The target is a phage tail assembly chaperone-like domain-containing protein from Azospirillum: MRIKITGDWGSIKAEVARRLAETDRYMQPDFPLTEACRQALTAYRQALRDLNHTFTSPAEVVFPPQPTIEKVKA

The starting binder is a nanobody of 121 residues: ELQLVESGGGLVQAGGSLTVSCAASGFDIKYFPMGWSRQAPGKERELVAGINVMGKTKYADTVKGRFTISRDNAKNTLYLQMNSLKPEDTAMYYCARSLGDFSFPGPNTFWGQGTQVTVSG

In silico complex, binder last:
Amino acid sequence: MRIKITGDWGSIKAEVARRLAETDRYMQPDFPLTEACRQALTAYRQALRDLNHTFTSPAEVVFPPQPTIEKVKA
Amino acid sequence: ELQLVESGGGLVQAGGSLTVSCAASGFDIKYFPMGWSRQAPGKERELVAGINVMGKTKYADTVKGRFTISRDNAKNTLYLQMNSLKPEDTAMYYCARSLGDFSFPGPNTFWGQGTQVTVSG
């Protein structure tokens, strides 16, 4: 267990924003992700945006696993 | 290449149990919503069970309490345990990957070839 995000939607919203911001640069069209990684990041970011729809209580929230960044080989 | 290969289907008597499996290649299943749908002759494909990236599950009302979806991320394999089978469960069972939770079928669904489950009696 690394960070426990519990207790309120404010803290969860902040962590969602941090994880979205952290991955923004990988979503640029010219960032050289493998196709598999790009699709996994797309699914990850969608799960983050849907968190408060997926869970009705902040105490129940489980964050999606963040994909490991995988770049196309030169 | 992306590939989903279902197996484990067959003929089973009513009241029996069966596990179907779906081996995935070309992507890591732990990062995607996954699910099982089924199609009986003359009917549209319908969602049976789904599991999202956070581990939340959803089941069709007709199978709730009898079927269990699970995955083994180390083996990159999705499972459907089917208990208390009924003749109306007879269908082709398809493994699916989506980009959105429980969106099966949907515009971003990637399908396997299917495995036939036939329940007699």

The site spans a helical stretch of the target from A36 to T54, plus loop residues F55 and V62 to T68. Numbering is sequential along each chain, not by an antibody scheme, and CDR1, CDR2 and CDR3 are the nanobody's binding loops. All structures and binding effects here are computed, not measured, and may be mistaken. Each round mutates the best binder so far, called the incumbent.

Problem 1. The starting design has no reliable pose on the target, so its contacts are unknown. What does Y31R/K56R, placing arginines in CDR1 and CDR2, do?

Solution. It ranks lower and is dropped. The binder still has no dependable placement, so contacts cannot explain the loss.

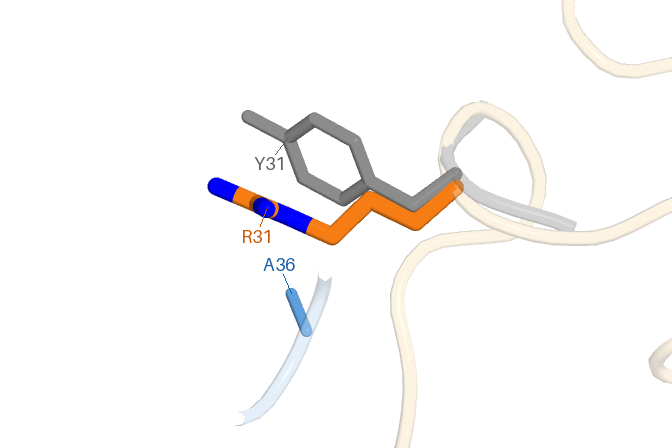
Y31R near target A36, with the old binder overlaid on the new pose: old side chain gray, new one orange, target residues blue. The close-ups each come from a single predicted structure, whose polar contacts are dashed; a bond that most other predictions lack is treated as absent in the text.

Problem 2. K56F/R97E makes a CDR2 lysine aromatic and reverses a charge in CDR3. Neither old residue has known contacts. How does it fare?

Solution. This is a predicted loss, and the start remains the incumbent. With the pose still uncertain, the cause is unclear.

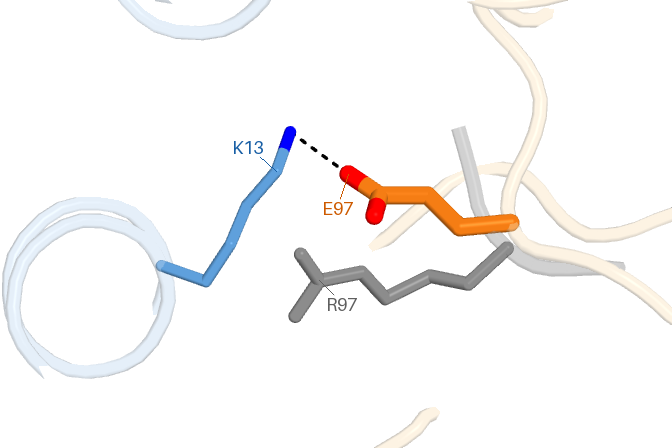
R97E with target K13, the old binder overlaid on the new pose.

Problem 3. In CDR2, where contacts are still unknown, M54V/K56R shortens one side chain and keeps the other positive. What follows?

Solution. The variant ranks about the same and is not kept. Neither new residue touches the target consistently.

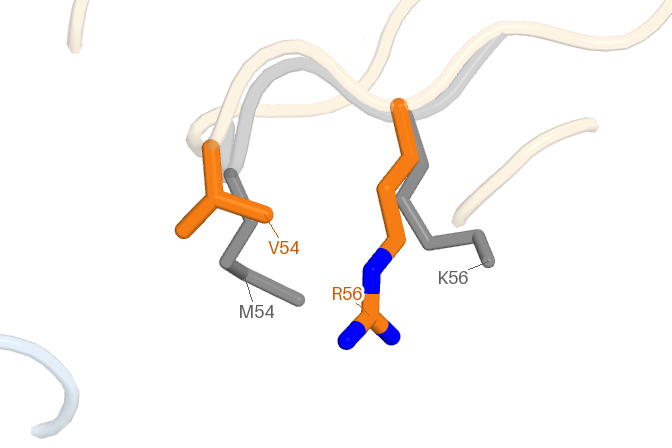
M54V/K56R, the old binder overlaid on the new pose, with no target residue close enough to draw.

Problem 4. K30E/M54V pairs the same valine with a charge reversal in CDR1, again without known contacts. Which way does the ranking move?

Solution. It comes out behind in the prediction, so the start stays. No trustworthy pose emerges to suggest why.

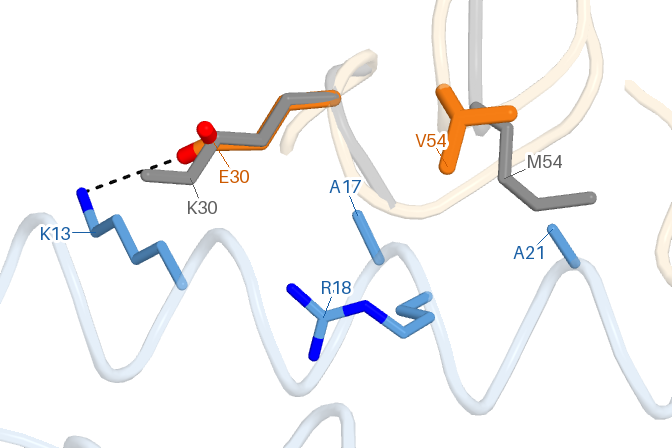
K30E/M54V with target K13, A17, R18 and A21, the old binder overlaid on the new pose.

Problem 5. K56P/L99F puts proline in CDR2 and phenylalanine in CDR3, replacing residues with no established contacts. What is the result?

Solution. It ranks higher and becomes the incumbent. The binder now has a defined pose, with P56 against target T54 and F55, and F99 against target Q39, T42 and A43. Proline may stiffen its loop while the aromatic ring covers the helix surface, but their contributions cannot be separated.

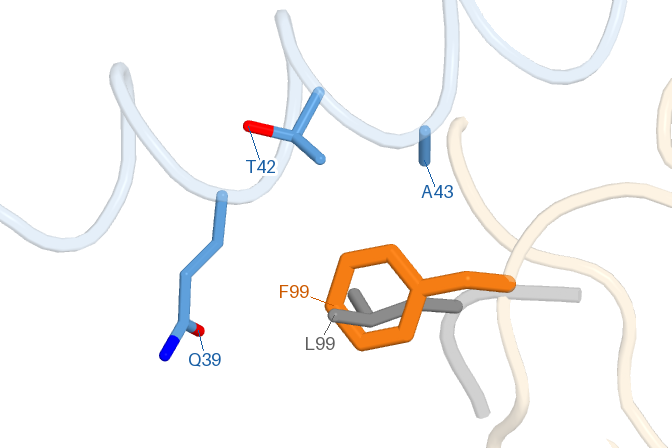
L99F beside target Q39, T42 and A43.

Problem 6. In CDR1, binder F32 rests on target Q39, A40 and A43, next to the patch under binder F99. F32Y/F99L adds a hydroxyl to the first and returns the second to leucine. How does it compare?

Solution. It ranks far worse, loses the defined pose and is discarded. The hydroxyl may fit poorly against the alanines, or leucine may cover too little of the helix.

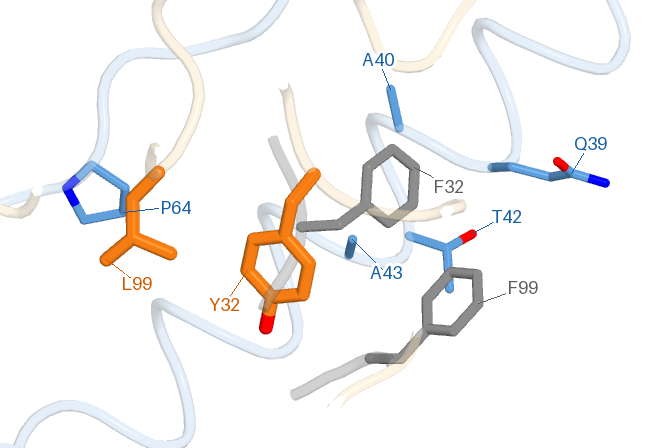
F32Y/F99L with target Q39, A40, T42, A43 and P64.

Problem 7. Binder M54 in CDR2 lies among target A47, L51, T54, F55 and P64. What happens with M54L, which is similarly sized and also nonpolar?

Solution. The predicted loss is large, and methionine stays. This mutation alone leaves the pose uncertain. Flexible, unbranched methionine probably fits between the target's helix and loop in a way that branched leucine cannot.

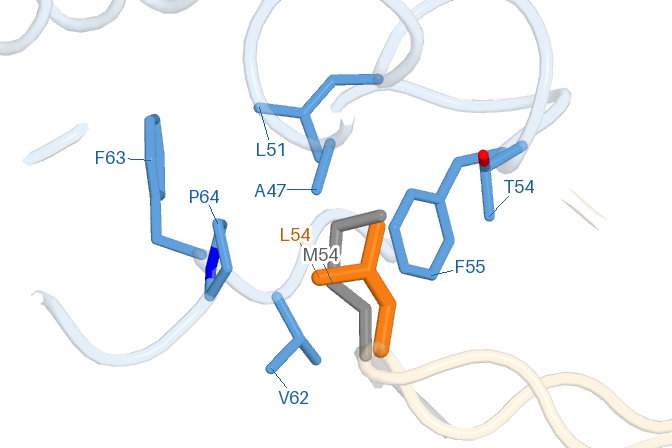
M54L among target A47, L51, T54, F55 and P64.

Problem 8. Binder Y31 in CDR1 contacts target A40, P65 and P67, while binder V53 in CDR2 meets target P64 and P65. What does Y31H/V53S do?

Solution. It is predicted to bind much worse and is set aside. No clear pose survives. Both replacements are smaller and more polar, which plausibly suits the nonpolar proline rings less well, though either could be responsible.

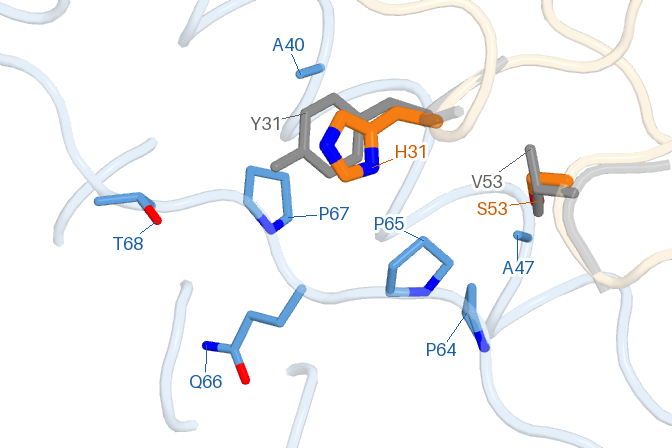
Y31H/V53S overlaid on the earlier pose, near target A40, P64, P65 and P67.

Problem 9. Y31G/F32Y removes the CDR1 ring lying on target A40, P65 and P67, and adds a hydroxyl to the ring on target Q39, A40 and A43. Where does it rank?

Solution. It ranks far lower, so the incumbent stands. The variant cannot be placed reliably. Glycine offers no side chain to the prolines and may loosen the loop, but F32Y, present in an earlier loss too, may also contribute.

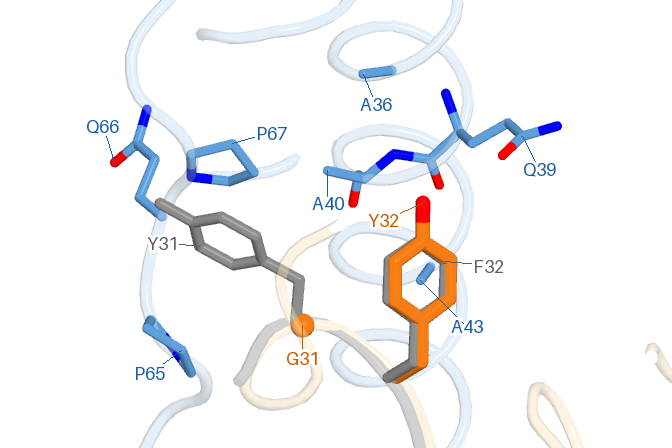
Y31G/F32Y overlaid on the earlier pose, with target Q39, A40, A43, P65 and P67.

Problem 10. Binder K30 only grazes target P65, whereas binder M54 sits in the hollow around target A47 and F55. How does K30F/M54V fare?

Solution. It falls well behind in the prediction and is dropped, with no settled pose. Short, branched valine is the likelier cause, given the result with leucine, but K30F is not tested alone. The unchanged ranking with M54V in round 3 came in a binder with no established packing to lose.

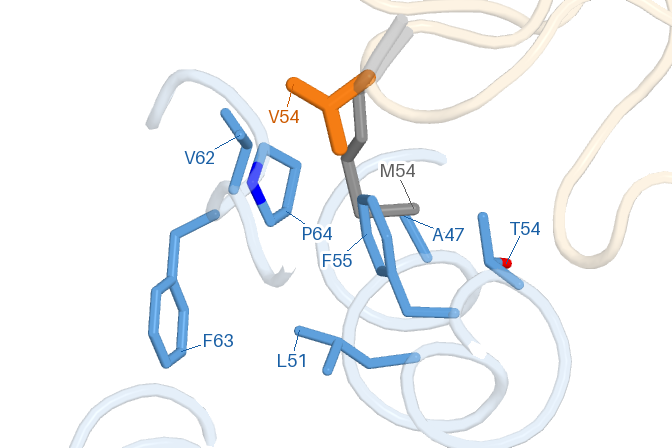
M54V overlaid on the earlier pose, among target A47, L51, T54, F55 and P64.

Problem 11. Binder D28 in CDR1 has no lasting target contact, and binder F99 covers target Q39, T42 and A43. What comes of D28F/F99V?

Solution. A large predicted loss leaves the incumbent in place. The pose becomes unreliable. Valine may be too short to reach the helix, although an effect of the new phenylalanine on CDR1 cannot be excluded.

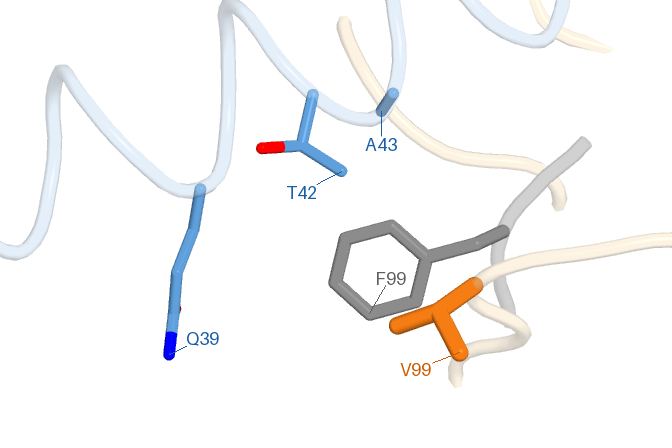
F99V overlaid on the earlier pose, beside target Q39, T42 and A43.

Problem 12. In CDR2, N52 brushes target T54, and binder M54 occupies the mostly nonpolar hollow beside it. What does N52Y/M54R bring?

Solution. The variant ranks much worse and is not kept. Its placement is unresolved. Arginine would bring a charge among target L51, F55 and P64, where shedding water is probably costly, and the bulky tyrosine may add crowding.

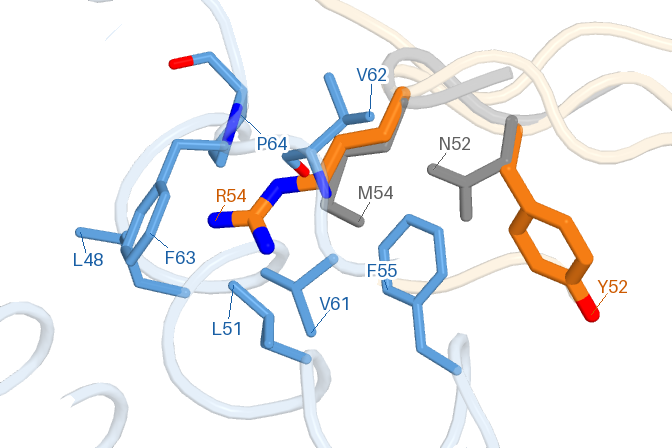
N52Y/M54R overlaid on the earlier pose, near target L51, F55, V62, F63 and P64.

Problem 13. In CDR3, R97 hydrogen-bonds to target Q39, while D101 makes no steady contact with the target. How does R97T/D101L, removing both charges, compare?

Solution. Predicted binding is far worse, and both old residues stay. No dependable pose remains. Threonine is probably too short to keep the hydrogen bond, and replacing the aspartate might also alter the loop's shape.

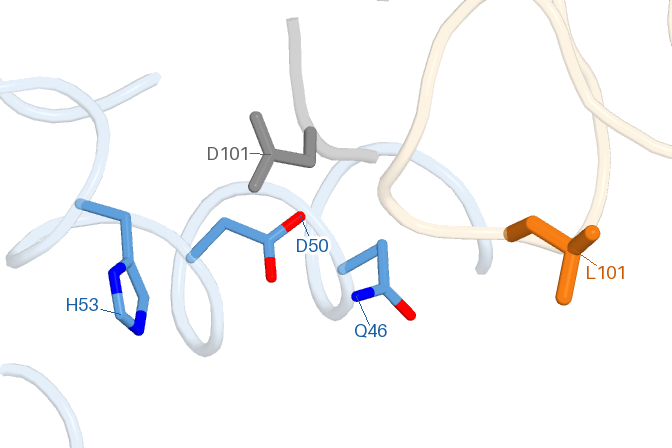
D101L overlaid on the earlier pose, near target Q46, D50 and H53.

Problem 14. Y31L/N52Q exchanges the ring on target A40, P65 and P67 for an aliphatic chain, and lengthens the amide that skims target T54. What is the outcome?

Solution. It ranks much lower, lacks a clear pose and is rejected. Every replacement of binder Y31 so far accompanies a loss, suggesting that its broad aromatic face suits the prolines, but each comes with a second mutation.

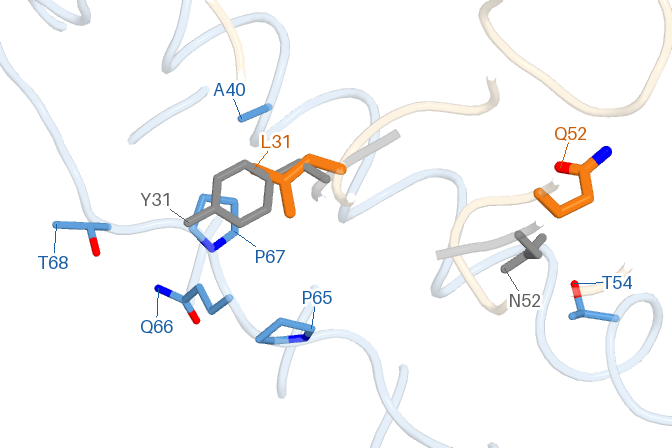
Y31L/N52Q with target A40, T54, P65 and P67.

Problem 15. Binder V53 in CDR2 leans on target P64 and P65. What happens with V53L, which adds one carbon?

Solution. The predicted gain is large, and this variant becomes the incumbent. Binder L53 keeps both proline contacts and also reaches target A47. The longer nonpolar chain probably fills space between loop and helix that valine leaves open. As the only mutation, it earns the credit.

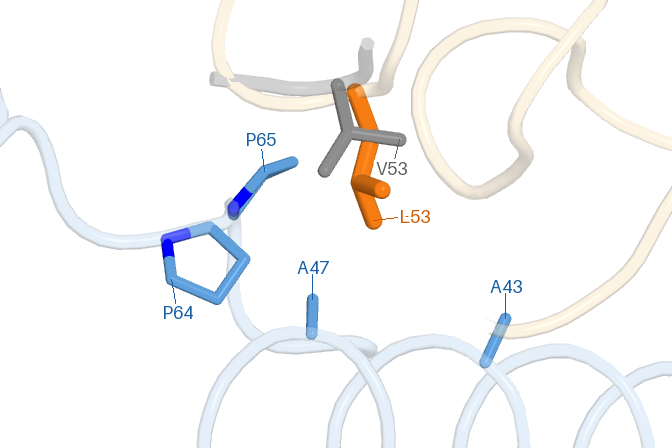
V53L beside target A43, A47, P64 and P65.

Problem 16. Binder L53 now bridges target A47, P64 and P65, and binder R97 still bonds to target Q39. Where does L53R/R97Y land?

Solution. It comes out far behind in the prediction, and the incumbent holds. The pose is no longer defined. Arginine probably suits the nonpolar patch poorly, while tyrosine may be unable to reproduce the hydrogen bond.

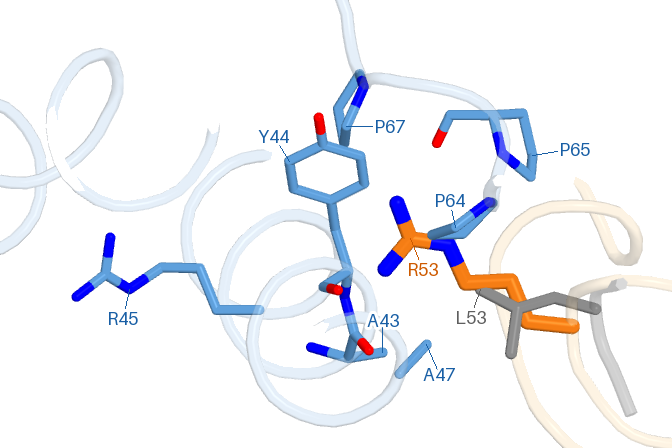
L53R overlaid on the earlier pose, near target A43, A47, P64 and P65.

Problem 17. R97K keeps the positive charge of the CDR3 residue that hydrogen-bonds to target Q39. How does it rank?

Solution. It ranks far worse, so arginine stays. The lysine makes only marginal contact with target Q39, and binder F99 loses its contact with target A43. Charge alone appears insufficient: arginine's reach and flat, hydrogen-bonding tip may also help seat the neighboring part of CDR3.

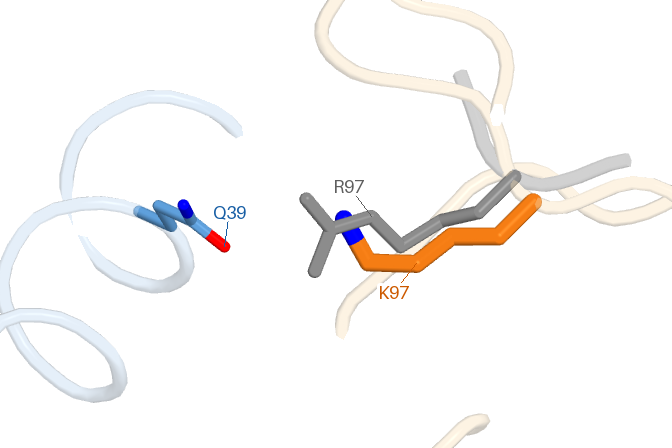
R97K beside target Q39.

Problem 18. In CDR3, F99 lies over target Q39, T42 and A43, and G100 lightly touches target Q46 and D50. What does F99Q/G100S, making both polar, do?

Solution. It is predicted to bind better and takes over as incumbent. Binder Q99 hydrogen-bonds to the backbone of target Q39, while S100 still only skims target Q46 and D50. Elsewhere, binder F102 gains packing against target D50, H53 and T54, and binder M54 loses touch with target L51. The new bond and a reseated CDR3 may outweigh the lost contacts, but neither mutation can be credited alone.

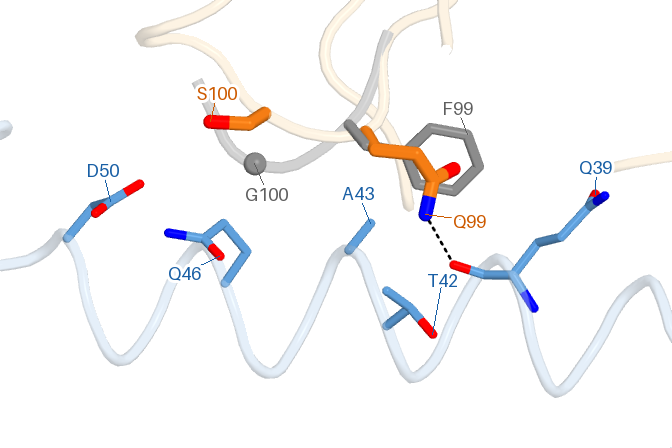
F99Q/G100S with target Q39, T42, A43, Q46 and D50.

The best design overall carries V53L/K56P/L99Q/G100S, ranks far higher than the start and has a confidently predicted interface: ELQLVESGGGLVQAGGSLTVSCAASGFDIKYFPMGWSRQAPGKERELVAGINLMGPTKYADTVKGRFTISRDNAKNTLYLQMNSLKPEDTAMYYCARSQSDFSFPGPNTFWGQGTQVTVSG

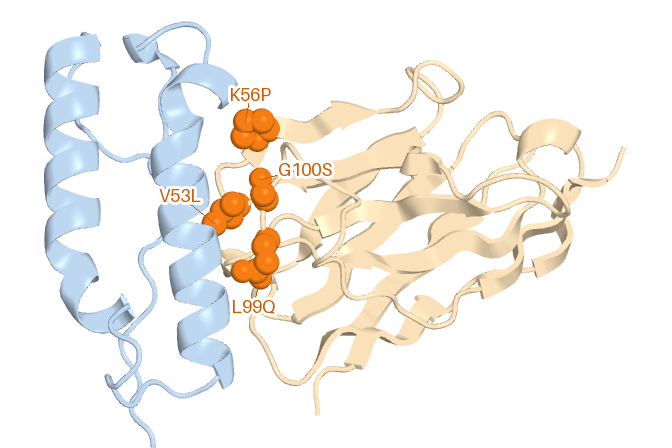
The whole final complex, target pale blue and binder pale orange, with side chains that differ from the start as orange spheres.

The predictions favor a binder that covers this target's alanines, prolines and F55 with well-fitted nonpolar side chains. In CDR2, that means leucine at 53, reaching from target P64 and P65 to A47, and flexible methionine at 54, among target A47, T54, F55 and P64. Single mutations support both. Paired mutations give less direct support for binder P56 on target F55 and for the CDR1 aromatics, Y31 on target A40, P65 and P67, and F32 on target Q39, A40 and A43.

In CDR3, the predictions favor hydrogen bonds to target Q39, from arginine at 97 and from glutamine at 99 (tested only alongside S100), with binder F102 lying against target D50, H53 and T54. They disfavor variants with polar or charged residues at binder 53, branched or charged ones at 54, or replacements for the CDR1 aromatics. Even mild-looking swaps deserve caution, since M54L and R97K each bring a large predicted loss.